# Side-chain changes in a minibinder against a bacterial DUF3291 domain-containing protein

Target sequence: MEFHLAQINIGKMLAPIDSSVMAEFVANLDRINALAENSEGFVWRLKDDSNNATTIKVYNDDLIIVNMSVWEHPDYLFQYVYQSAHVEIFKRRKEWFERMSEMHMVLWYVPAGHKPSVNEAVEKLNFLRNNGETPLAFTFRKRFTAEEAASYNV

Starting binder, 79 residues: SNIEEGRKILKIKNKDELLKKLKEFLKYLVEQFRKGKVSSQEIAEVLWDIFEIAVDNMPLEELKKIGSFLRDVIKELMK

Computed backbone of the complex, before any changes:
């Protein structure tokens, strides 16, 4: 069975999305999302009718914003996040987001063609927080293969 | 160990000194990896910690080099 790599990350904004504090972050969303869509190995990203995920509510907190996407392999996601123009926005993250004490991103494998729900992603993040990195839910600090994830469920 | 001494680089406050020491330490890690003198697991752990600092302090071109090295180390670990 072919697997793809799903990721979600969450950020707690310093102010509401429509505030002057967040304006430059919002101004870069279309460009950064287009960069992902044009990156090698990109499969899918969570978005609403406005072409981003800023209106998708999680944790009953209006200041929480999510980003979720699916990639053919963890290396492609790594290249997008840390080795492309995306990193210039990532370097500025403290201008827009609080430092979070809990783990705020997770990676997991999905069958090719599966589009994960936000609920699925939250369950994976909770699993990571409770158990640390395992083949079922992990981070770039400790990675696993799709084969390891598949056999872990056996 | 020399790897743990390298972690002291993470405490350097002067940005120019930090970047100089970080680049020197990365060269050292590459040499240790290629010589097989230090375990790939130990290198990967230190390298990820360094990479988190490097993301904020280095230009994209340098991050590409560090990311490629980290990927090579992880591939060796997963053998």
């Amino acid at each position: 069975m072919e697997f793809h790599l799903a990721q979600i990350n969450i950020g707690k904004m310093l102010a509401p999305i429509d505030s002057s504090v967040m304006a430059e972050f919002v101004a870069n969303l279309d460009r950064i999302n287009a960069l992902a869509e044009n990156s090698e190995g990109f499969v899918w990203r969570l978005k609403d009718d406005s072409n981003n995920a800023t209106t998708i509510k999680v944790y009953n907190d209006d200041l929480i914003i999510v980003n979720m996407s699916v990639w053919e392999h963890p290396d492609y996601l790594f290249q997008y996040v840390y080795q492309s123009a995306h990193v210039e926005i990532f370097k500025r993250r403290k201008e827009w987001f609080e430092r979070m004490s809990e783990m705020h991103m997770v990676l997991w494998y999905v069958p090719a063609g599966h589009k994960p729900s936000v609920n699925e992603a939250v369950e994976k993040l909770n699993f990571l927080r409770n158990n640390g990195e395992t083949p079922l839910a992990f981070t770039f600090r400790k990675r696993f293969t799709a084969e390891e994830a598949a056999s872990y469920n056996v | 160990s020399n790897i743990e001494e390298g972690r002291k680089i993470l405490k350097i406050k002067n940005k120019d000194e930090l970047l100089k020491k970080l680049k020197e330490f990365l060269k050292y890690l590459v040499e240790q990896f290629r010589k097989g003198k230090v375990s790939s697991q130990e290198i990967a752990e230190v390298l990820w910690d360094i990479f988190e600092i490097a993301v904020d302090n280095m230009p994209l071109e340098e991050l590409k080099k560090i990311g490629s090295f980290l990927r090579d180390v992880i591939k060796e670990l997963m053998k």

The site combines a largely helical stretch of the target, Asp75 to Lys94, with a loop from Phe140 to Thr145. Target Phe78, Tyr82, Val87 and Phe90 offer nonpolar surface, while Lys91, Arg93, Arg141 and Arg143 supply positive charge. The starting binder meets it mainly through helices 3 and 4. All structures and outcomes here come from computation, not from measurement.

## Met58 to Gln

Binder Met58, in the loop between helices 3 and 4, makes a backbone hydrogen bond to target Lys91. The Gln58 variant's engagement with the target likely intensifies greatly, and it becomes the running best.

That bond persists, so local contacts do not explain the gain. Elsewhere, binder Glu45 and Lys75 form salt bridges with target Arg141 and Asp75, respectively, which may contribute.

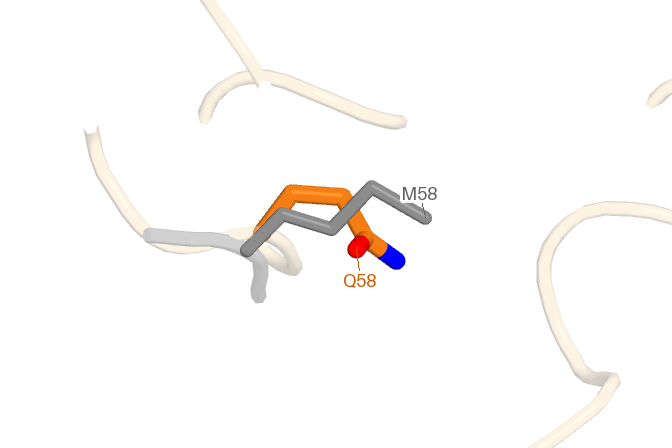
Met58 to Gln, with the old side chain gray and the new one orange; target residues, blue in close-ups, are too distant to appear here. Here and below, any dashes link polar atoms that lie close in one sampled model; the text goes by what most predictions agree on, which may be fewer bonds.

## Phe51 to Val, Val55 to Leu and Leu60 to Trp

On helix 3, Phe51 rests against target Phe78 and Tyr82, and Val55 against target Tyr82 and Phe90. On helix 4, Leu60 meets target Gln83, Ser84 and Val87. When these changes are applied, contact with the target should weaken sharply.

The binder can no longer be placed reliably. All three positions stay hydrophobic, suggesting that shape matters, though no single change can be blamed.

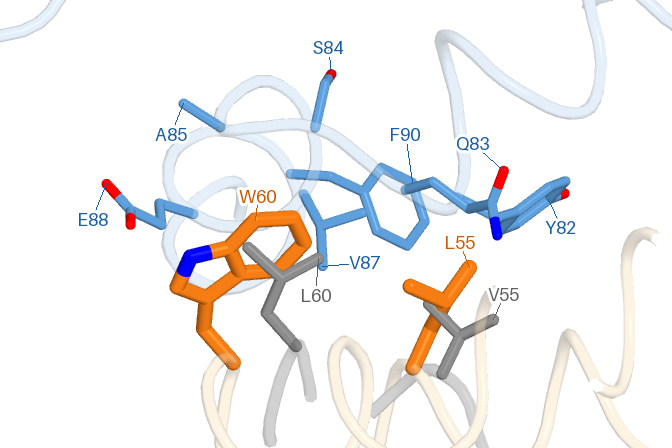
Leu60 to Trp and Val55 to Leu, with target residues including Tyr82, Val87 and Phe90.

## Asp49 to Phe, Phe51 to Ile and Ser68 to Asn

On helix 3, Asp49 pairs with target Arg141 and Phe51 contacts target Phe78 and Tyr82. Ser68, on helix 4, hydrogen-bonds to target Gln83. The variant's modelled interaction loses strength against the running best.

The binder shifts. Ile51 keeps both aromatic partners, but Phe49 has no stable contact and Asn68 only grazes target Gln83. The lost polar interactions may outweigh hydrogen bonds gained elsewhere.

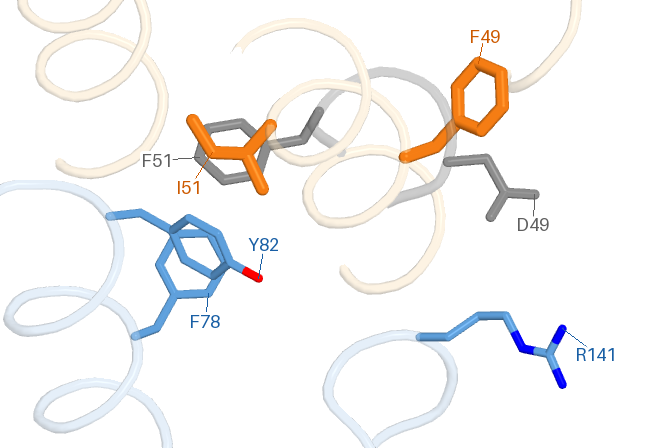
Phe51 to Ile and Asp49 to Phe, with target Phe78, Tyr82 and Arg141.

## Pro59 to Trp

Binder Pro59, in the loop before helix 4, just brushes target Lys91. Judged against the running best, tryptophan here confers greatly diminished predicted binding.

No dependable arrangement emerges. Since proline makes so little contact, its rigid ring may serve instead to shape the turn between the binding helices.

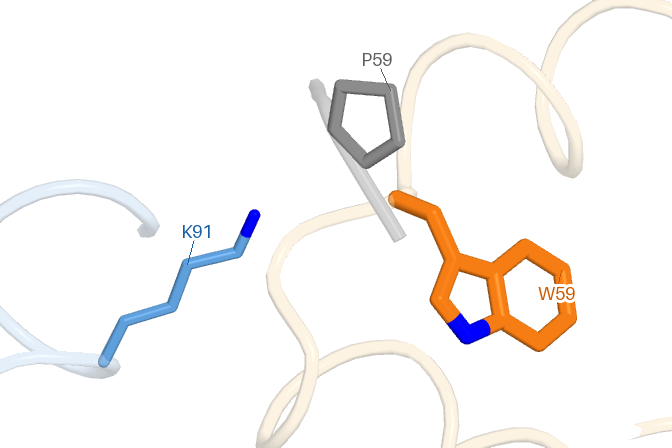
Pro59 to Trp, overlaid on the earlier pose beside target Lys91.

## Ser40 to Arg, Leu63 to Met and Lys64 to Leu

Ser40, on helix 3, has no lasting target contact. On helix 4, Leu63 and Lys64 make backbone hydrogen bonds to target Gln83 and lie against target Val87 and Gln83, respectively. The model indicates much improved binding, and all three changes carry forward.

In a shifted pose, Arg40 forms a salt bridge with target Asp75, although it also approaches the target's positive Arg143. Met63 touches target Val87, and Leu64 covers target Ser84 and Val87. The new charge pair and nonpolar packing plausibly help, but their shares cannot be separated.

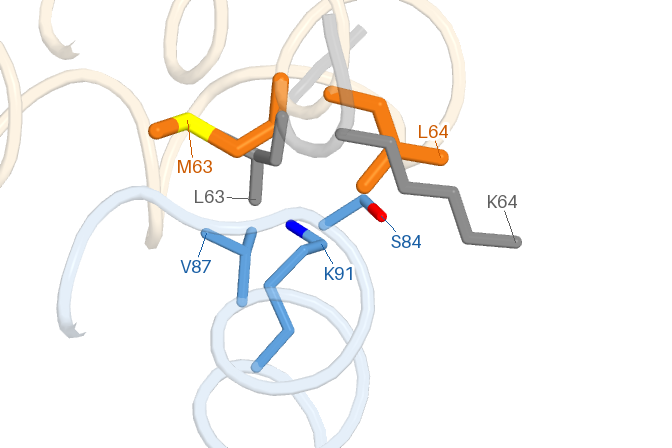
Leu63 to Met and Lys64 to Leu near target Ser84, Val87 and Lys91, with the old binder overlaid on the new pose.

## Arg40 to His, Phe51 to Ser and Val55 to Asp

Along helix 3, Arg40 pairs with target Asp75, Phe51 nestles among target Val81, Tyr82, Val87 and Phe90, and Val55 meets target Phe90 and Lys91. This variant's engagement likely fades severely.

Its placement is uncertain. Serine and aspartate probably suit the nonpolar patch poorly, and the mostly neutral histidine is unlikely to preserve the salt bridge.

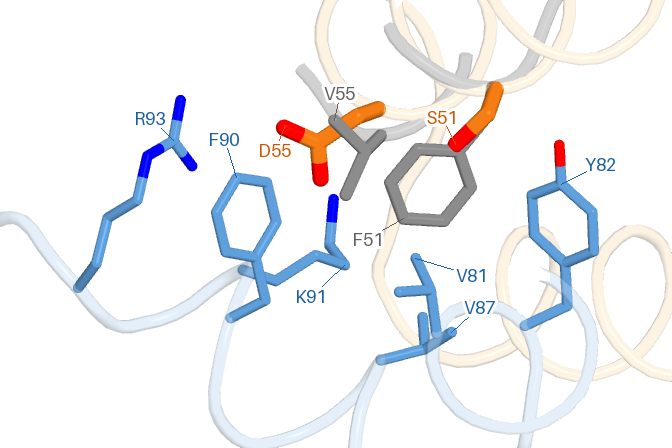
Val55 to Asp and Phe51 to Ser, overlaid on the earlier pose near target Tyr82, Val87, Phe90 and Lys91.

## Glu52 to Trp, Asp56 to Gln and Leu64 to Thr

Glu52 and Asp56, on helix 3, form salt bridges with target Arg141 and Arg93, respectively, while binder Leu64 covers target Ser84 and Val87. With these changes, contact should weaken markedly.

The prediction settles on no clear complex. Removing two acids facing a basic surface is a plausible cause, as is shortening the side chain at 64.

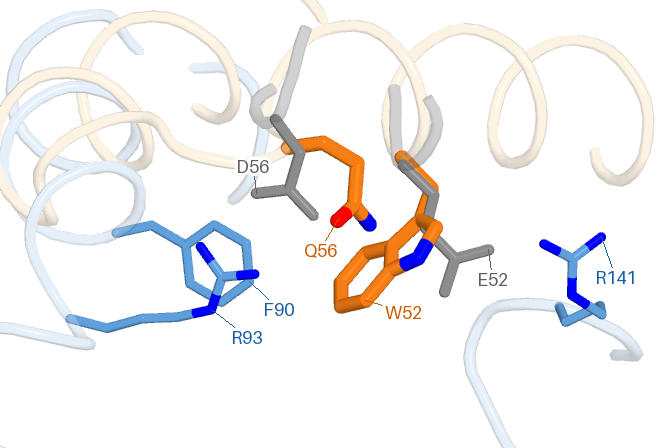
Glu52 to Trp and Asp56 to Gln, overlaid on the earlier pose with target Phe90, Arg93 and Arg141.

## Gly67 to Ile

Gly67, on helix 4, lies just within reach of target Tyr82. The Ile67 variant's computed interaction loses much strength against the running best.

Ile67 contacts target Tyr82 and Val87, but binder Leu60, Leu64 and Arg71 lose their packing against target Glu88, Val87 and Gln79, respectively. Glycine's lack of a side chain may let the helix sit close.

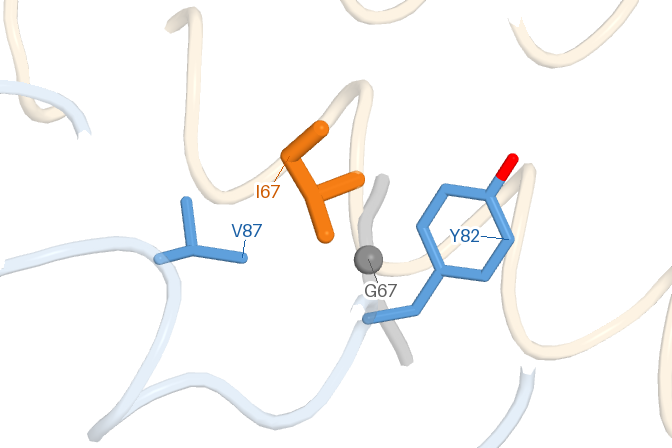
Gly67 to Ile, with target Tyr82 and Val87.

## Arg7 to Asn, Leu60 to Glu and Arg71 to Met

Arg7, on helix 1, sits near the like charge of target Arg141. On helix 4, Leu60 touches target Glu88 and Lys91, and Arg71 touches target Gln79. Against the running best, these changes confer far lower predicted binding.

The binder moves, leaving Asn7 without a steady partner, Glu60 against target Val87, and Met71 against target Asp75 and Phe78. Binder Arg40 loses its salt bridge. That loss and a charge beside nonpolar surface may outweigh any relief from repulsion.

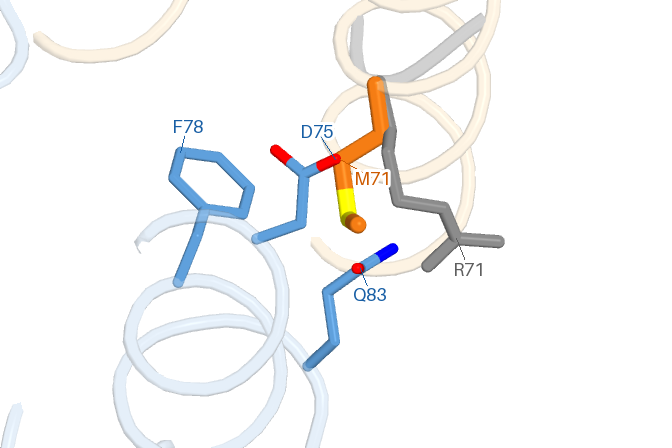
Arg71 to Met near target Asp75, Phe78 and Gln83, with the old binder overlaid on the new pose.

## Phe51 to Ser, Leu60 to Glu and Lys75 to Ala

Binder Phe51 occupies the nonpolar patch around target Tyr82. On helix 4, Leu60 meets target Glu88 and Lys91, and Lys75 meets target Gln79. The model indicates heavily impaired binding.

The pose shifts, and none of the new residues holds a target contact. Replacing two hydrophobic side chains with polar ones probably removes important packing.

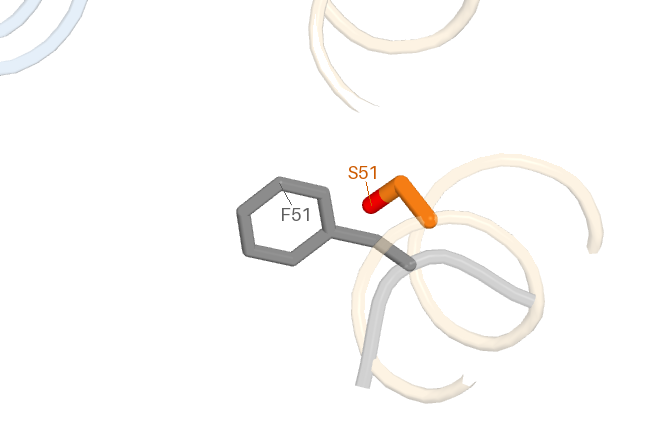
Phe51 to Ser, with the old binder overlaid on the new pose and no target residue near enough to draw.

## Leu64 to Val

Leu64, on helix 4, lies across target Ser84 and Val87. The Val64 variant's engagement likely fades substantially.

Valine only skims target Tyr82, Gln83 and Val87. Hydrophobicity alone seems insufficient: leucine reaches farther and is also more favorable in a helix.

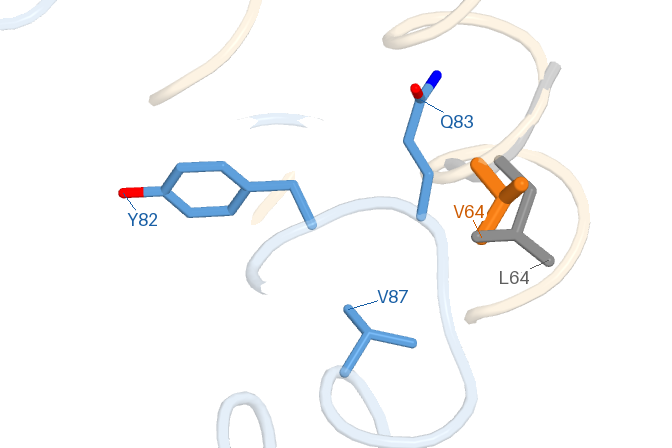
Leu64 to Val near target Tyr82, Gln83 and Val87, with the old binder overlaid on the new pose.

## Gln41 to Glu

Gln41, on helix 3, leans on target Arg143 and hydrogen-bonds to its backbone. When glutamate replaces it, contact should strengthen, and this design becomes the running best.

Glu41 gives up the hydrogen bond and rests against target Arg143 and Thr145. Binder Asp56 gains a salt bridge to target Lys94, while binder Asp49 loses one to target Arg141. Negative charge may complement the basic target loop, although Glu41 forms no salt bridge itself.

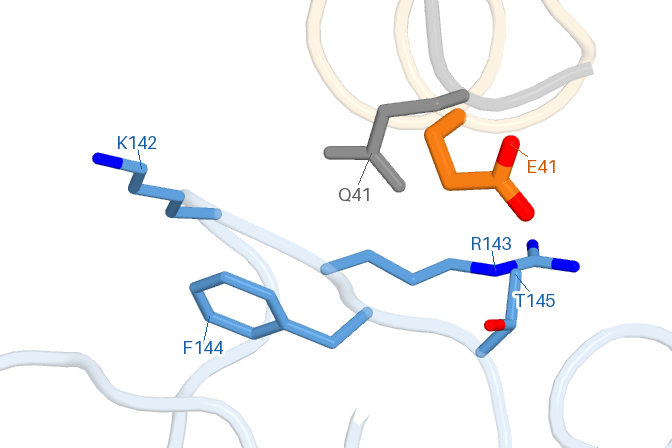
Gln41 to Glu, with target Lys142, Arg143, Phe144 and Thr145.

## Trp48 to Ile, Gly67 to Tyr and Ile74 to Leu

Trp48, on helix 3, spans target Tyr82, Phe140 and Arg141. On helix 4, Gly67 grazes target Tyr82, and Ile74 contacts target Asp75, Phe78, Gln79 and Tyr82. The predicted interaction loses considerable strength against the running best.

Ile48 exchanges target Tyr82 for Phe78, Leu74 keeps only target Phe78, and Tyr67 meets target Tyr82 and Val87. Reduced packing at 48 and 74 could contribute, as could bulk at 67.

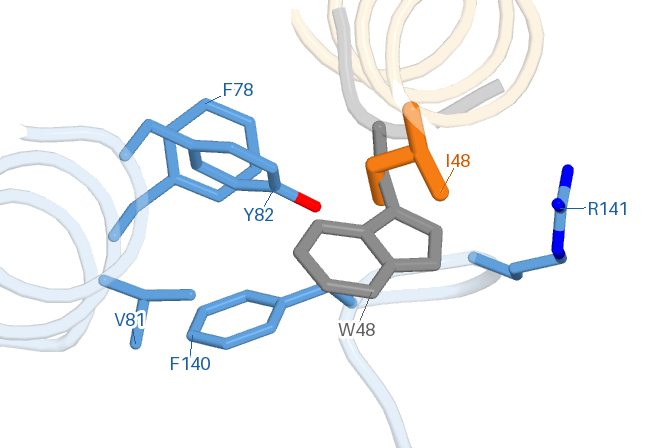
Trp48 to Ile, with target Phe78, Val81, Tyr82, Phe140 and Arg141.

## Asp56 to Val

Asp56, late in helix 3, forms salt bridges with target Arg93 and Lys94. Judged against the running best, valine is expected to confer sharply diminished binding.

No trustworthy pose results. Valine cannot pair with either positive residue, which suggests that the acid is an important anchor.

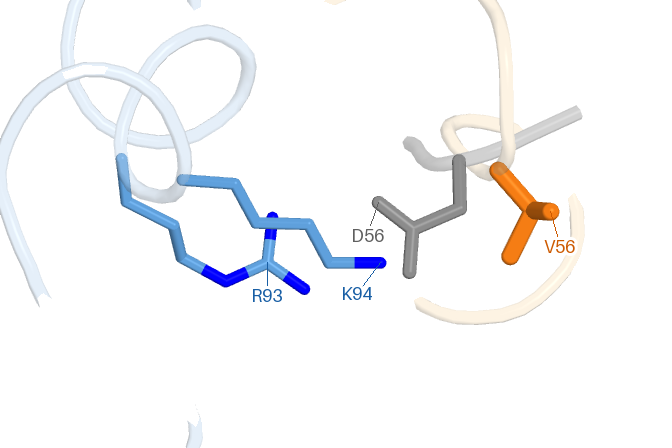
Asp56 to Val, overlaid on the earlier pose with target Arg93 and Lys94.

## Arg40 to Pro, Phe51 to Arg and Arg71 to Tyr

Binder Arg40 pairs with target Asp75, binder Phe51 touches target Tyr82, Val87 and Phe90, and binder Arg71 lies along target Gln79, Tyr82 and Gln83. The model indicates severely impaired binding.

The new contacts cannot be assigned with confidence. Arg51 would bring charge into the nonpolar patch, and Pro40 would forfeit a salt bridge, so either could contribute.

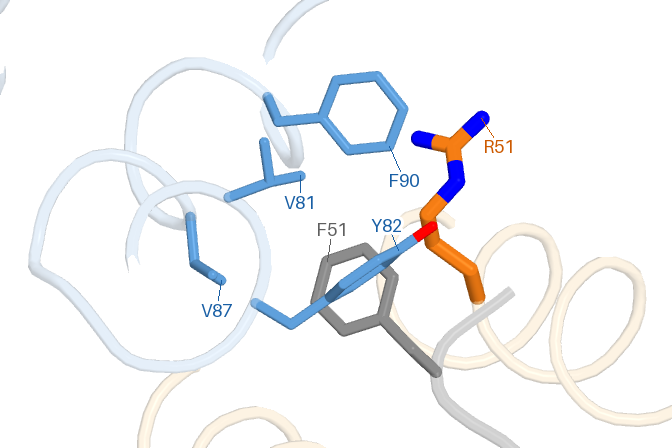
Phe51 to Arg, with target Val81, Tyr82, Val87 and Phe90.

## Phe51 to Leu

The ring of binder Phe51 sits against target Tyr82, Val87 and Phe90. The Leu51 variant's engagement likely fades steeply.

Leu51 contacts target Phe78 and Tyr82 but not Val87 or Phe90, and the shifted binder loses its Arg40 salt bridge. A smaller aliphatic side chain apparently cannot replace the broad aromatic ring.

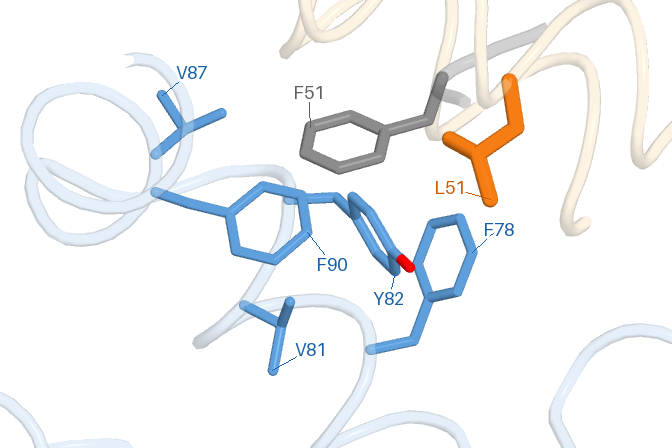
Phe51 to Leu, with target Phe78, Val81, Tyr82, Val87 and Phe90.

## The final design and what the target favors

The best design combines Ser40 to Arg, Gln41 to Glu, Met58 to Gln, Leu63 to Met and Lys64 to Leu. Its interface is confidently modelled, and its predicted binding far exceeds that of the start.

Final sequence: SNIEEGRKILKIKNKDELLKKLKEFLKYLVEQFRKGKVSREEIAEVLWDIFEIAVDNQPLEEMLKIGSFLRDVIKELMK

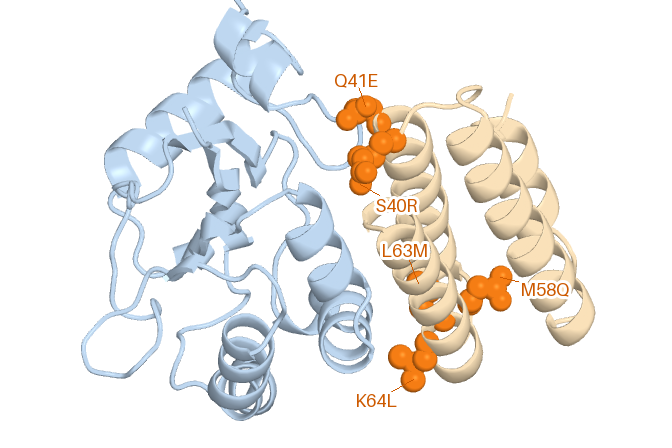
The final complex, with the target pale blue, the binder pale orange and side chains that differ from the start as orange spheres.

The predictions favor a closely fitted nonpolar center over target Tyr82, Val87 and Phe90, bordered by complementary charges. Single changes give the clearest support for the binder's aromatic Phe51, long nonpolar Leu64, acidic Asp56 and Glu41, and loop residues Gln58 and Pro59, with glycine leaving room at 67. Hydrophobic Trp48, Val55, Leu60, Met63 and Ile74 and the salt bridges of Arg40 and Glu52 also carry the binder's modelled interface, though they are tested only in combinations.

The predictions disfavor smaller or polar replacements at binder position 51, a shorter side chain at 64, bulk at 59 or 67, and loss of the negative charge at 56.